The target is a DUF1080 domain-containing protein from a Nitrospirota bacterium.

Target sequence: MLRTDQAKSPSQVLGQVEGKGAEHAYKVVLVNGTDGSDADLEVSFFPVDGKADMGGGLIWRASDDRNYYLTRANPLEQNIRIYRVVKGVRHLLLNFDQTISVKRWHTLRVITRGCQIRVLFDERKVFDLCDHTFTRGRVGLWTKSDAVTYFDDLKVQVLK

Starting minibinder: MSEAERRKRVLASADRDRSTVVFKSDGREIEVDVVNHDAPGRFEIDAYYDAEEETIHLSARVL

Co-folded model of the target and the binder:
């Protein structure tokens, strides 16, 4: 059995409360026809630029653009995080501090079955958790603020 | 990326809250919702359907 370092746990009912404005600005891309529950999804991304924010994320089980799971990598903060987004508010589930190079290709992958969620960054597991908030929905991409990001080949495999 | 992976690209303006971009790939329609919550910049999006995998593939540049 392999031991893994624990990321900082989200503490409470309302992890982070974020207001509206430029610093909370974000973009969401949702792919119709990807509605599902158990899935293995992956994307490559290339952080190009950003002053207020950099990097990008994967969305899954989105019922709309305000309710979904999100995992994202941030080269300015040097961390990877997983959230549940409820009514447009990000609630932090877990954080993992890691060096993330800019202007290089990285991968994010999410494997989820029932409440189980596994996140890999550059083929290394960074999260393994159970959450019951969302059961199904679409997949997509996410960026924050002025992040300039290339995404290549988001794809979803439905799990049986 | 195969030649079938190259489909019509549609740019979403940063001035719009919501757009739906439609791609046609091998007789299928792929719809992509693009939602901007007050962030600057724009999207360039490309999508295709891989019939062997039975999956949609999406690439994007957020500029």
């Amino acid at each position: 059995m392999l031991r893994t370092d624990q990321a900082k746990s989200p503490s409470q009912v309302l992890g982070q409360v974020e207001g509206k404005g430029a610093e909370h600005a974000y973009k969401v891309v949702l792919v119709n026809g990807t509605d599902g529950s158990d899935a293995d999804l992956e994307v490559s991304f290339f952080p190009v630029d950003g002053k207020a924010d950099m990097g990008g994320g994967l969305i899954w089980r989105a019922s709309d653009d305000r309710n979904y799971y999100l995992t994202r990598a941030n080269p300015l903060e040097q961390n990877i995080r997983i959230y549940r987004v409820v009514k447009g508010v990000r609630h932090l589930l877990l954080n993992f501090d890691q060096t993330i190079s800019v202007k290089r290709w990285h991968t994010l992958r999410v494997i989820t079955r029932g409440c189980q969620i596994r996140v890999l960054f550059d083929e290394r597991k960074v999260f393994d958790l159970c959450d019951h908030t969302f059961t199904r929905g679409r997949v997509g991409l996410w960026t924050k603020s002025d992040a300039v990001t290339y995404f290549d080949d988001l794809k979803v495999q439905v799990l049986k | 990326m195969s030649e079938a992976e190259r489909r019509k690209r549609v740019l979403a303006s940063a001035d719009r809250d919501r757009s739906t971009v439609v791609f046609k790939s091998d007789g299928r329609e792929i719809e992509v919702d693009v939602v901007n919550h007050d962030a600057p910049g724009r999207f360039e999006i490309d999508a295709y359907y891989d019939a062997e995998e039975e999956t949609i593939h999406l690439s994007a540049r957020v500029l």

All structures and binding outcomes here are predictions from modeled interfaces, not measurements.

## Variant 1: Positions 40, 60 and 61

Problem: What do Pro40→Glu, Ala60→Phe and Arg61→Phe do to the starting binder, our first reference?

Solution: Predicted affinity falls sharply, and the edits are dropped. In the reference, Pro40 touches target Ser145 and Asp146, Ala60 pairs its backbone with target Phe151, and Arg61 rests on target Tyr150. The variant has no reliable pose, so the culprit is unclear.

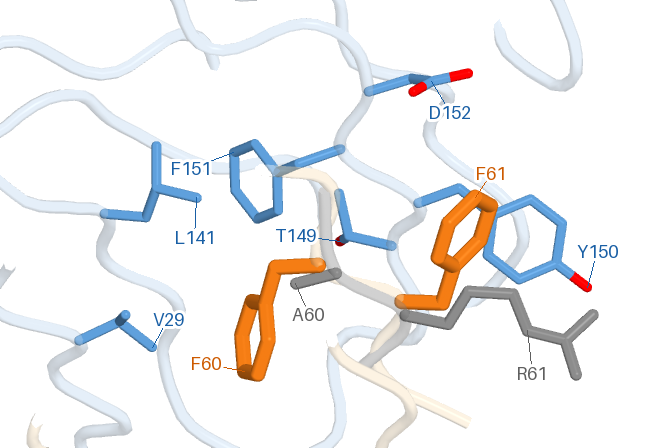
Ala60→Phe and Arg61→Phe near target Tyr150 and Phe151, with old side chains gray, new ones orange and target residues blue. These views use one predicted model apiece and draw its polar contacts as dashes; the text follows the consensus of the predictions, so the two can differ.

## Variant 2: Positions 8, 36 and 54

Problem: How does the binder respond to Lys8→Phe, Asn36→Ala and Glu54→Lys?

Solution: Predicted affinity holds steady, and the reference stays. Binder positions 8 and 54 have no lasting target contact before or after. Loop residue Asn36 leans on target Lys27, which alanine only grazes, so that contact seems dispensable here.

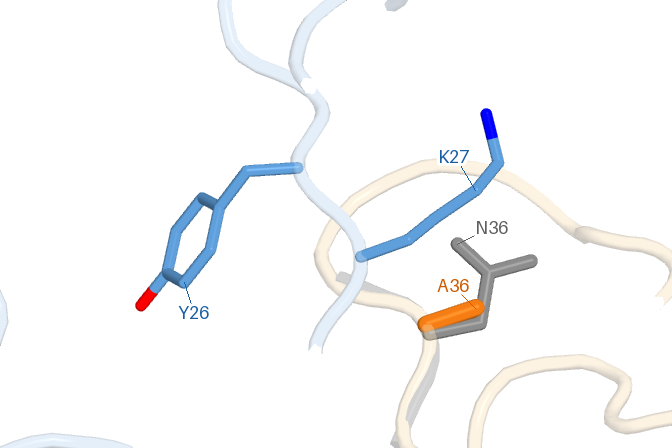
Asn36→Ala beside target Tyr26 and Lys27.

## Variant 3: Positions 11 and 35

Problem: What follows from Leu11→Glu and Val35→Phe?

Solution: Predicted affinity is about the same, so neither is kept. Binder position 11 stays off the interface. Phe35 keeps valine's backbone bond to target Val28 and adds packing on target Val28 and Leu30. However, binder Arg18 loses its salt bridge to target Asp65, perhaps canceling the gain.

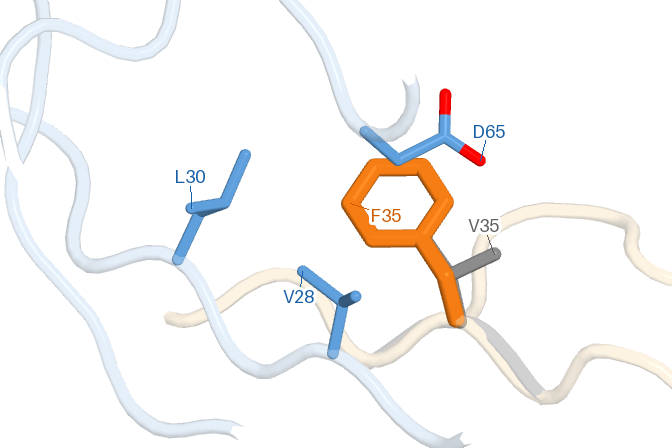
Val35→Phe with target Val28, Leu30 and Asp65.

## Variant 4: Positions 58 and 60

Problem: How do Leu58→Met and Ala60→Met fare in the binder's last strand?

Solution: Predicted affinity falls, and the reference stands. Both methionines reach target Val29, and Met60 adds target Leu141. But the pose shifts, and binder Val62 loses contact with target Phe151. The long side chains may take more room than this hydrophobic patch offers.

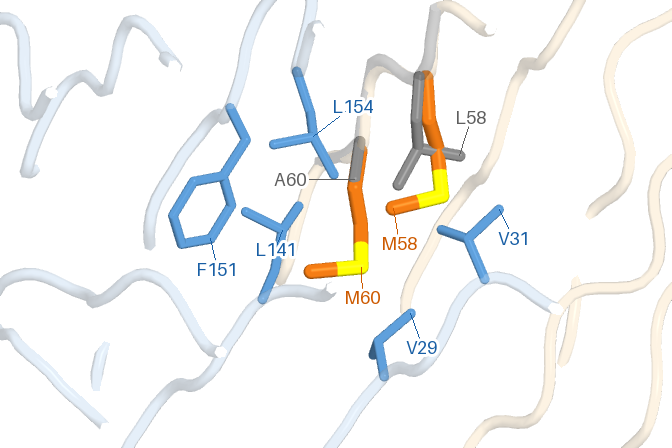
Leu58→Met and Ala60→Met near target Val29, Leu141 and Phe151, with the old binder laid onto the new pose.

## Variant 5: Positions 34, 56 and 61

Problem: What happens with Val34→Tyr, Ile56→Glu and Arg61→Phe?

Solution: Predicted affinity falls steeply, leaving no dependable pose and nothing to keep. Binder Val34 only brushes the target in the reference, while Ile56 packs on target Val31, probably a poor neighbor for glutamate's charge. Arg61→Phe, opposite target Tyr150, is shared with variant 1, making it a suspect too.

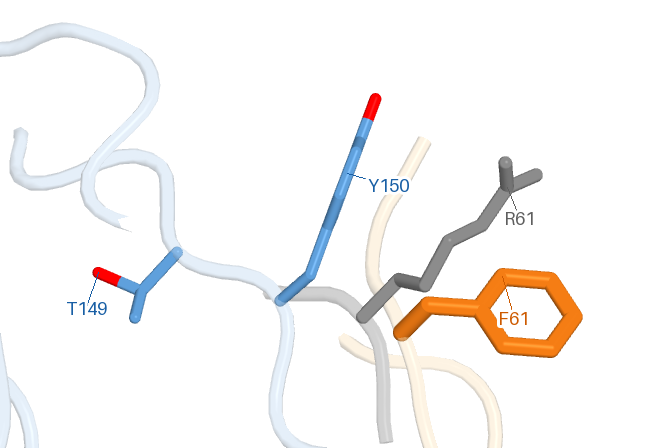
Arg61→Phe near target Thr149 and Tyr150, with the variant laid onto the earlier pose.

## Variant 6: Positions 41 and 58

Problem: What is the effect of Gly41→Ala and Leu58→Val?

Solution: Predicted affinity rises, and this becomes the reference. Ala41 packs on target Lys27, which glycine hardly reached. Val58 gives up target Leu141 but keeps target Val31 and Leu154 and its backbone bonds; valine's branched shape generally suits strands. Binder Asp38 also gains a salt bridge to target Lys27 as binder Ala39 loses packing. Either edit could be responsible.

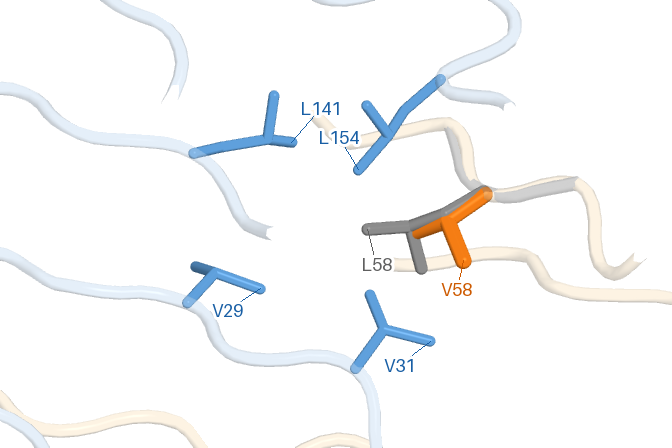
Leu58→Val among target Val29, Val31, Leu141 and Leu154.

## Variant 7: Positions 32, 35 and 62

Problem: Where do Val32→Leu, Val35→Phe and Val62→Ile take the new reference?

Solution: Predicted affinity falls, so all are discarded. Each strand residue touches more of the target: Leu32 reaches Val29 and Val31, Phe35 covers Val28 and Leu30, and Ile62 adds Lys27 and Phe151. Yet the salt bridges from binder Arg18 and Asp38 vanish, which may outweigh the packing.

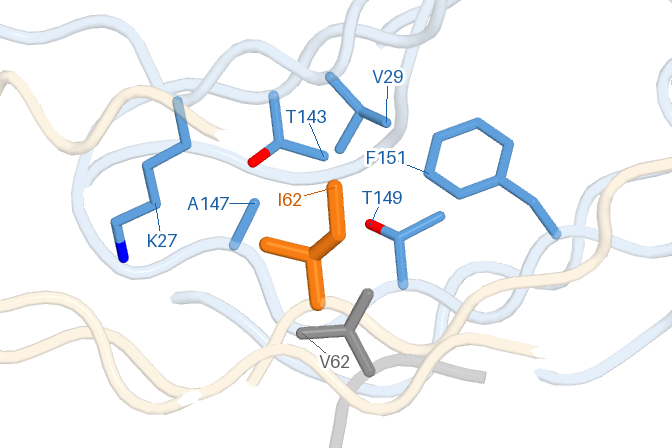
Val62→Ile near target Lys27, Thr143 and Phe151.

## Variant 8: Positions 39 and 57

Problem: What comes of Ala39→His and His57→Trp?

Solution: Predicted affinity falls a long way, and the reference is unchanged. Trp57 still lies against target Asp153 and Lys155 but lacks histidine's hydrogen bond to Asp153. In the loop, His39 touches target Ser145 instead of bonding to target Lys27, and binder Asp38 loses its salt bridge. These polar losses plausibly explain the result.

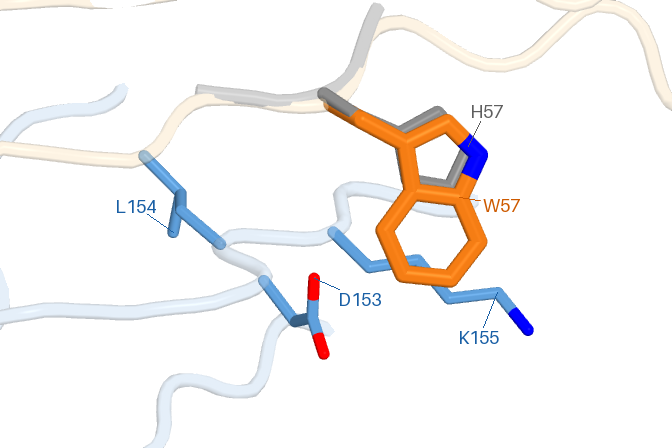
His57→Trp beside target Asp153, Leu154 and Lys155.

## Variant 9: Positions 35, 36 and 38

Problem: How do Val35→Ala, Asn36→Lys and Asp38→Glu play out?

Solution: The pose shifts and predicted affinity falls heavily, so none is retained. Ala35 keeps valine's contacts, but Lys36 leaves target Lys27, possibly through charge repulsion. Asp38 had packed on target Ala25 through Lys27, with a salt bridge and a hydrogen bond besides. Glu38, despite its matching charge, holds nothing steadily.

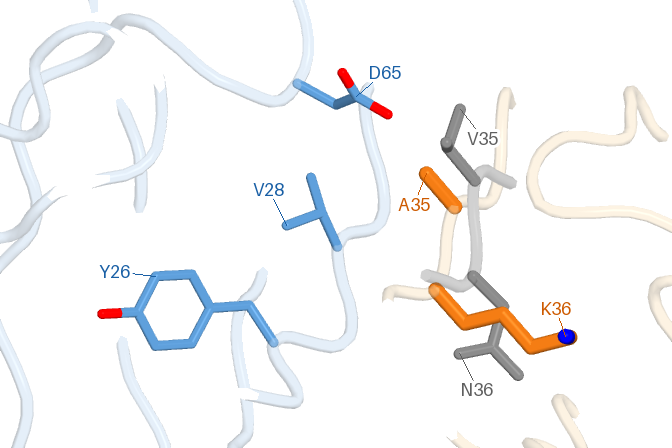
Val35→Ala and Asn36→Lys near target Tyr26, Val28 and Asp65, with the old binder laid onto the new pose.

## Variant 10: Positions 34 and 36

Problem: What does pairing Val34→Leu with Asn36→Thr do?

Solution: Predicted affinity falls, and the pair is set aside. Leu34 packs on target Val29, which valine only skimmed, but Thr36 loosens asparagine's contact with target Lys27. Binder Asp38 loses its salt bridge and binder Val58 its packing on target Leu154, so the cost may lie beyond the edited sites.

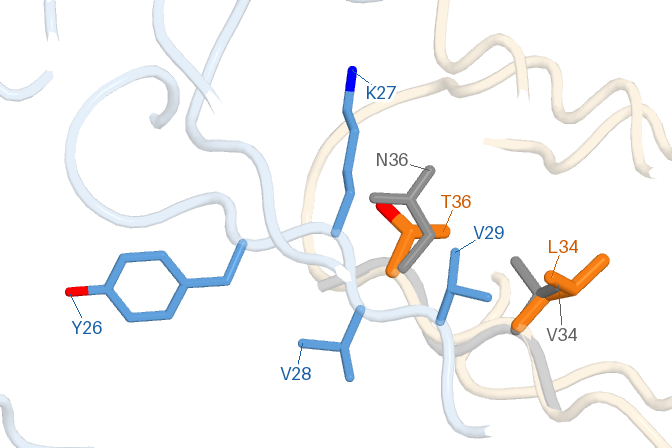
Val34→Leu and Asn36→Thr along target Tyr26 through Val29.

## Variant 11: Positions 36 and 62

Problem: And Asn36→Thr with Val62→Ile?

Solution: Again predicted affinity falls, leaving the reference in place. Ile62 extends valine's contact with target Thr143 to target Lys27 and Phe151. Thr36 hardly meets the target, and binder Asp38's salt bridge disappears once more. Both edits have appeared in earlier setbacks, so blame is hard to assign.

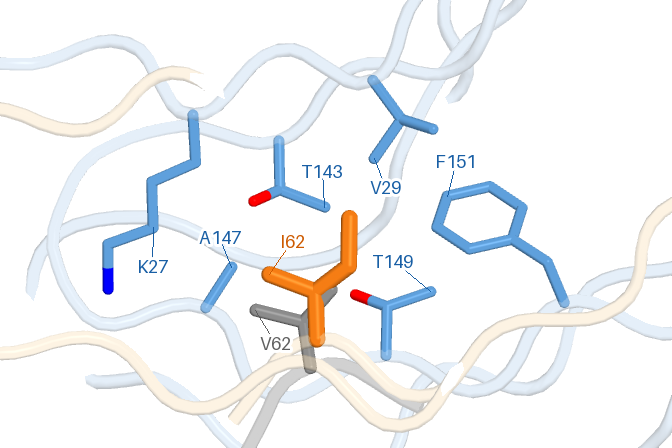
Val62→Ile with target Lys27, Thr143 and Phe151.

## Variant 12: Positions 34, 35 and 63

Problem: What do Val34→Leu, Val35→Phe and Leu63→Phe do together?

Solution: Predicted affinity rises, and all three enter the reference. Leu34 meets target Val29, and Phe35 spreads over target Val28 and Leu30. At the binder's end, Phe63 packs on target Val148 and Tyr150, which leucine only grazed, and its backbone bonds to target Lys27. Binder His37 gains packing on target Val28, though binder Arg18's salt bridge goes. Broader hydrophobic coverage probably helps, but no edit is isolated.

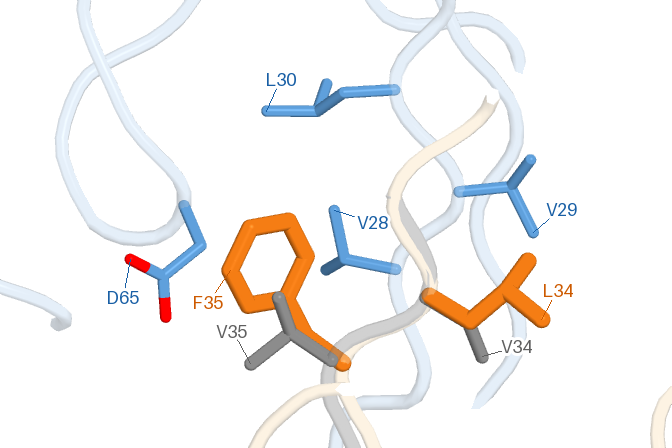
Val34→Leu and Val35→Phe against target Val28, Val29, Leu30 and Asp65.

## Variant 13: Positions 59 and 62

Problem: How does this reference take Ser59→Asp and Val62→Ile?

Solution: Predicted affinity hardly moves, and neither is adopted. Ile62 repeats the contacts valine now makes. Asp59 replaces serine's hydrogen bond to target Asp152 with a close approach of like charges, yet keeps its bond to the backbone of target Asp153, which may soften the cost.

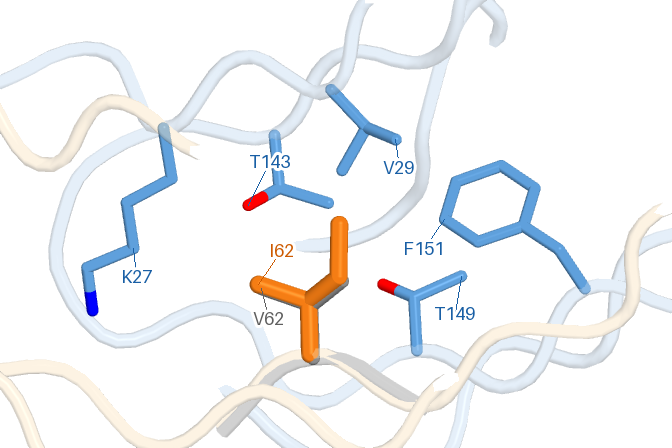
Val62→Ile beside target Lys27, Thr143 and Phe151.

## Variant 14: Positions 36, 59 and 62

Problem: What if Asn36→Thr joins Ser59→Asp and Val62→Ile?

Solution: Predicted affinity falls, so the reference remains. Binder positions 59 and 62 behave as in variant 13, which points to Thr36. Both it and asparagine only skim the target, so contacts do not explain the difference. Threonine's branching may suit this loop poorly.

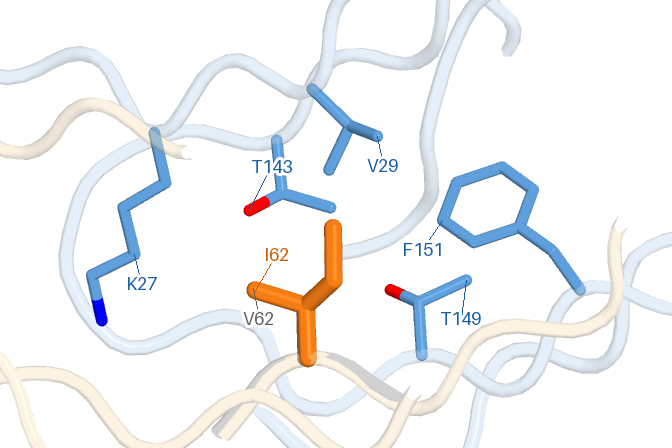
Val62→Ile near target Val29, Thr143 and Thr149.

## Variant 15: Positions 38 and 41

Problem: What results from Asp38→Leu and Ala41→Val?

Solution: There is a large fall in predicted affinity, and both are rejected. Leu38 still touches target His24, and Val41 still touches target Lys27. Nearby, binder His37 loses its packing on target Val28 and changes how it bonds to target Tyr26. The bulkier side chains may distort the loop, though the contacts explain little of the drop.

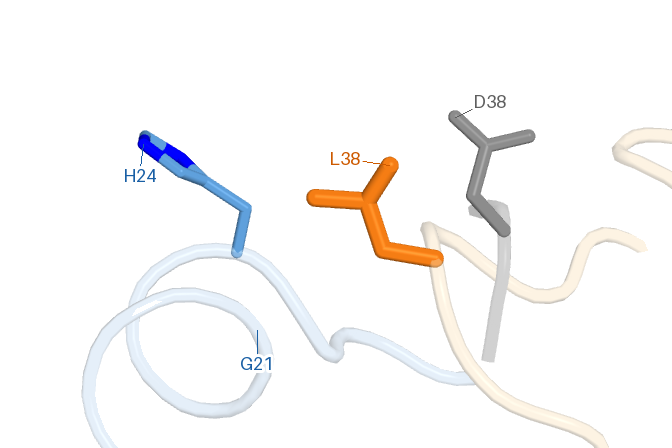
Asp38→Leu near target Gly21 and His24.

## Variant 16: Positions 35, 36 and 63

Problem: How do Phe35→Leu, Asn36→Ile and Phe63→Leu compare with the reference?

Solution: Predicted affinity falls markedly, and the edits are dropped. Leu35 keeps phenylalanine's partners, and Ile36, like asparagine, scarcely touches the target. Leu63 loses the packing on target Val148 and Tyr150 and the bond to target Lys27, while binder His37 loses contacts. This fits a role for Phe63 without isolating it.

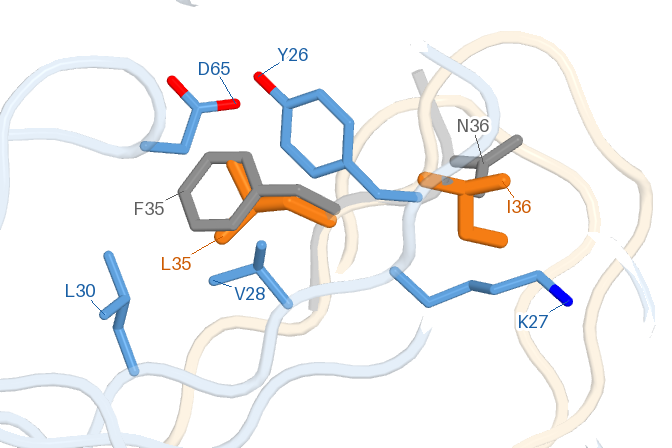
Phe35→Leu and Asn36→Ile near target Tyr26, Val28, Leu30 and Asp65.

## What this target wants

Variant 12 is the best design, with predicted affinity far above the start's. It carries Val34→Leu, Val35→Phe, Gly41→Ala, Leu58→Val and Leu63→Phe.

Final sequence: MSEAERRKRVLASADRDRSTVVFKSDGREIEVDLFNHDAPARFEIDAYYDAEEETIHVSARVF

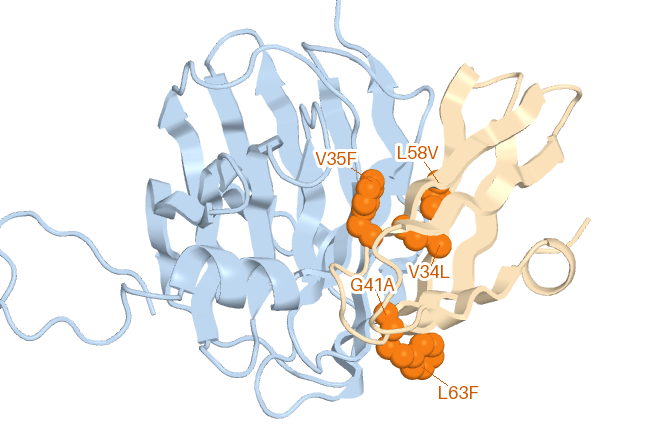
The final complex, target pale blue and binder pale orange, with changed side chains as orange spheres.

The predictions favor two binder strands pairing backbone to backbone with the target: positions 31 to 35 along target Val28 to Asn32, and 58 to 62 along target Thr149 to Leu154. On the binder, they favor hydrophobic Leu34 and Phe35 over target Val28 to Leu30, an aromatic ring at 63 against target Val148 and Tyr150, and compact side chains at 41, 58 and 60.

Polar anchors accompany this packing: binder Asp33 pairs with target Arg138, His37 with target Asp65, and His57 with target Asp153. Binder Asn36, Asp38 and Arg61 look best left alone. The predictions, mostly from combined edits, disfavor branched residues at 36, extra bulk from 38 to 41, long side chains at 58 and 60, and a charge at 56. Added contacts alone do not ensure higher predicted affinity, especially when the pose shifts or polar bonds are lost.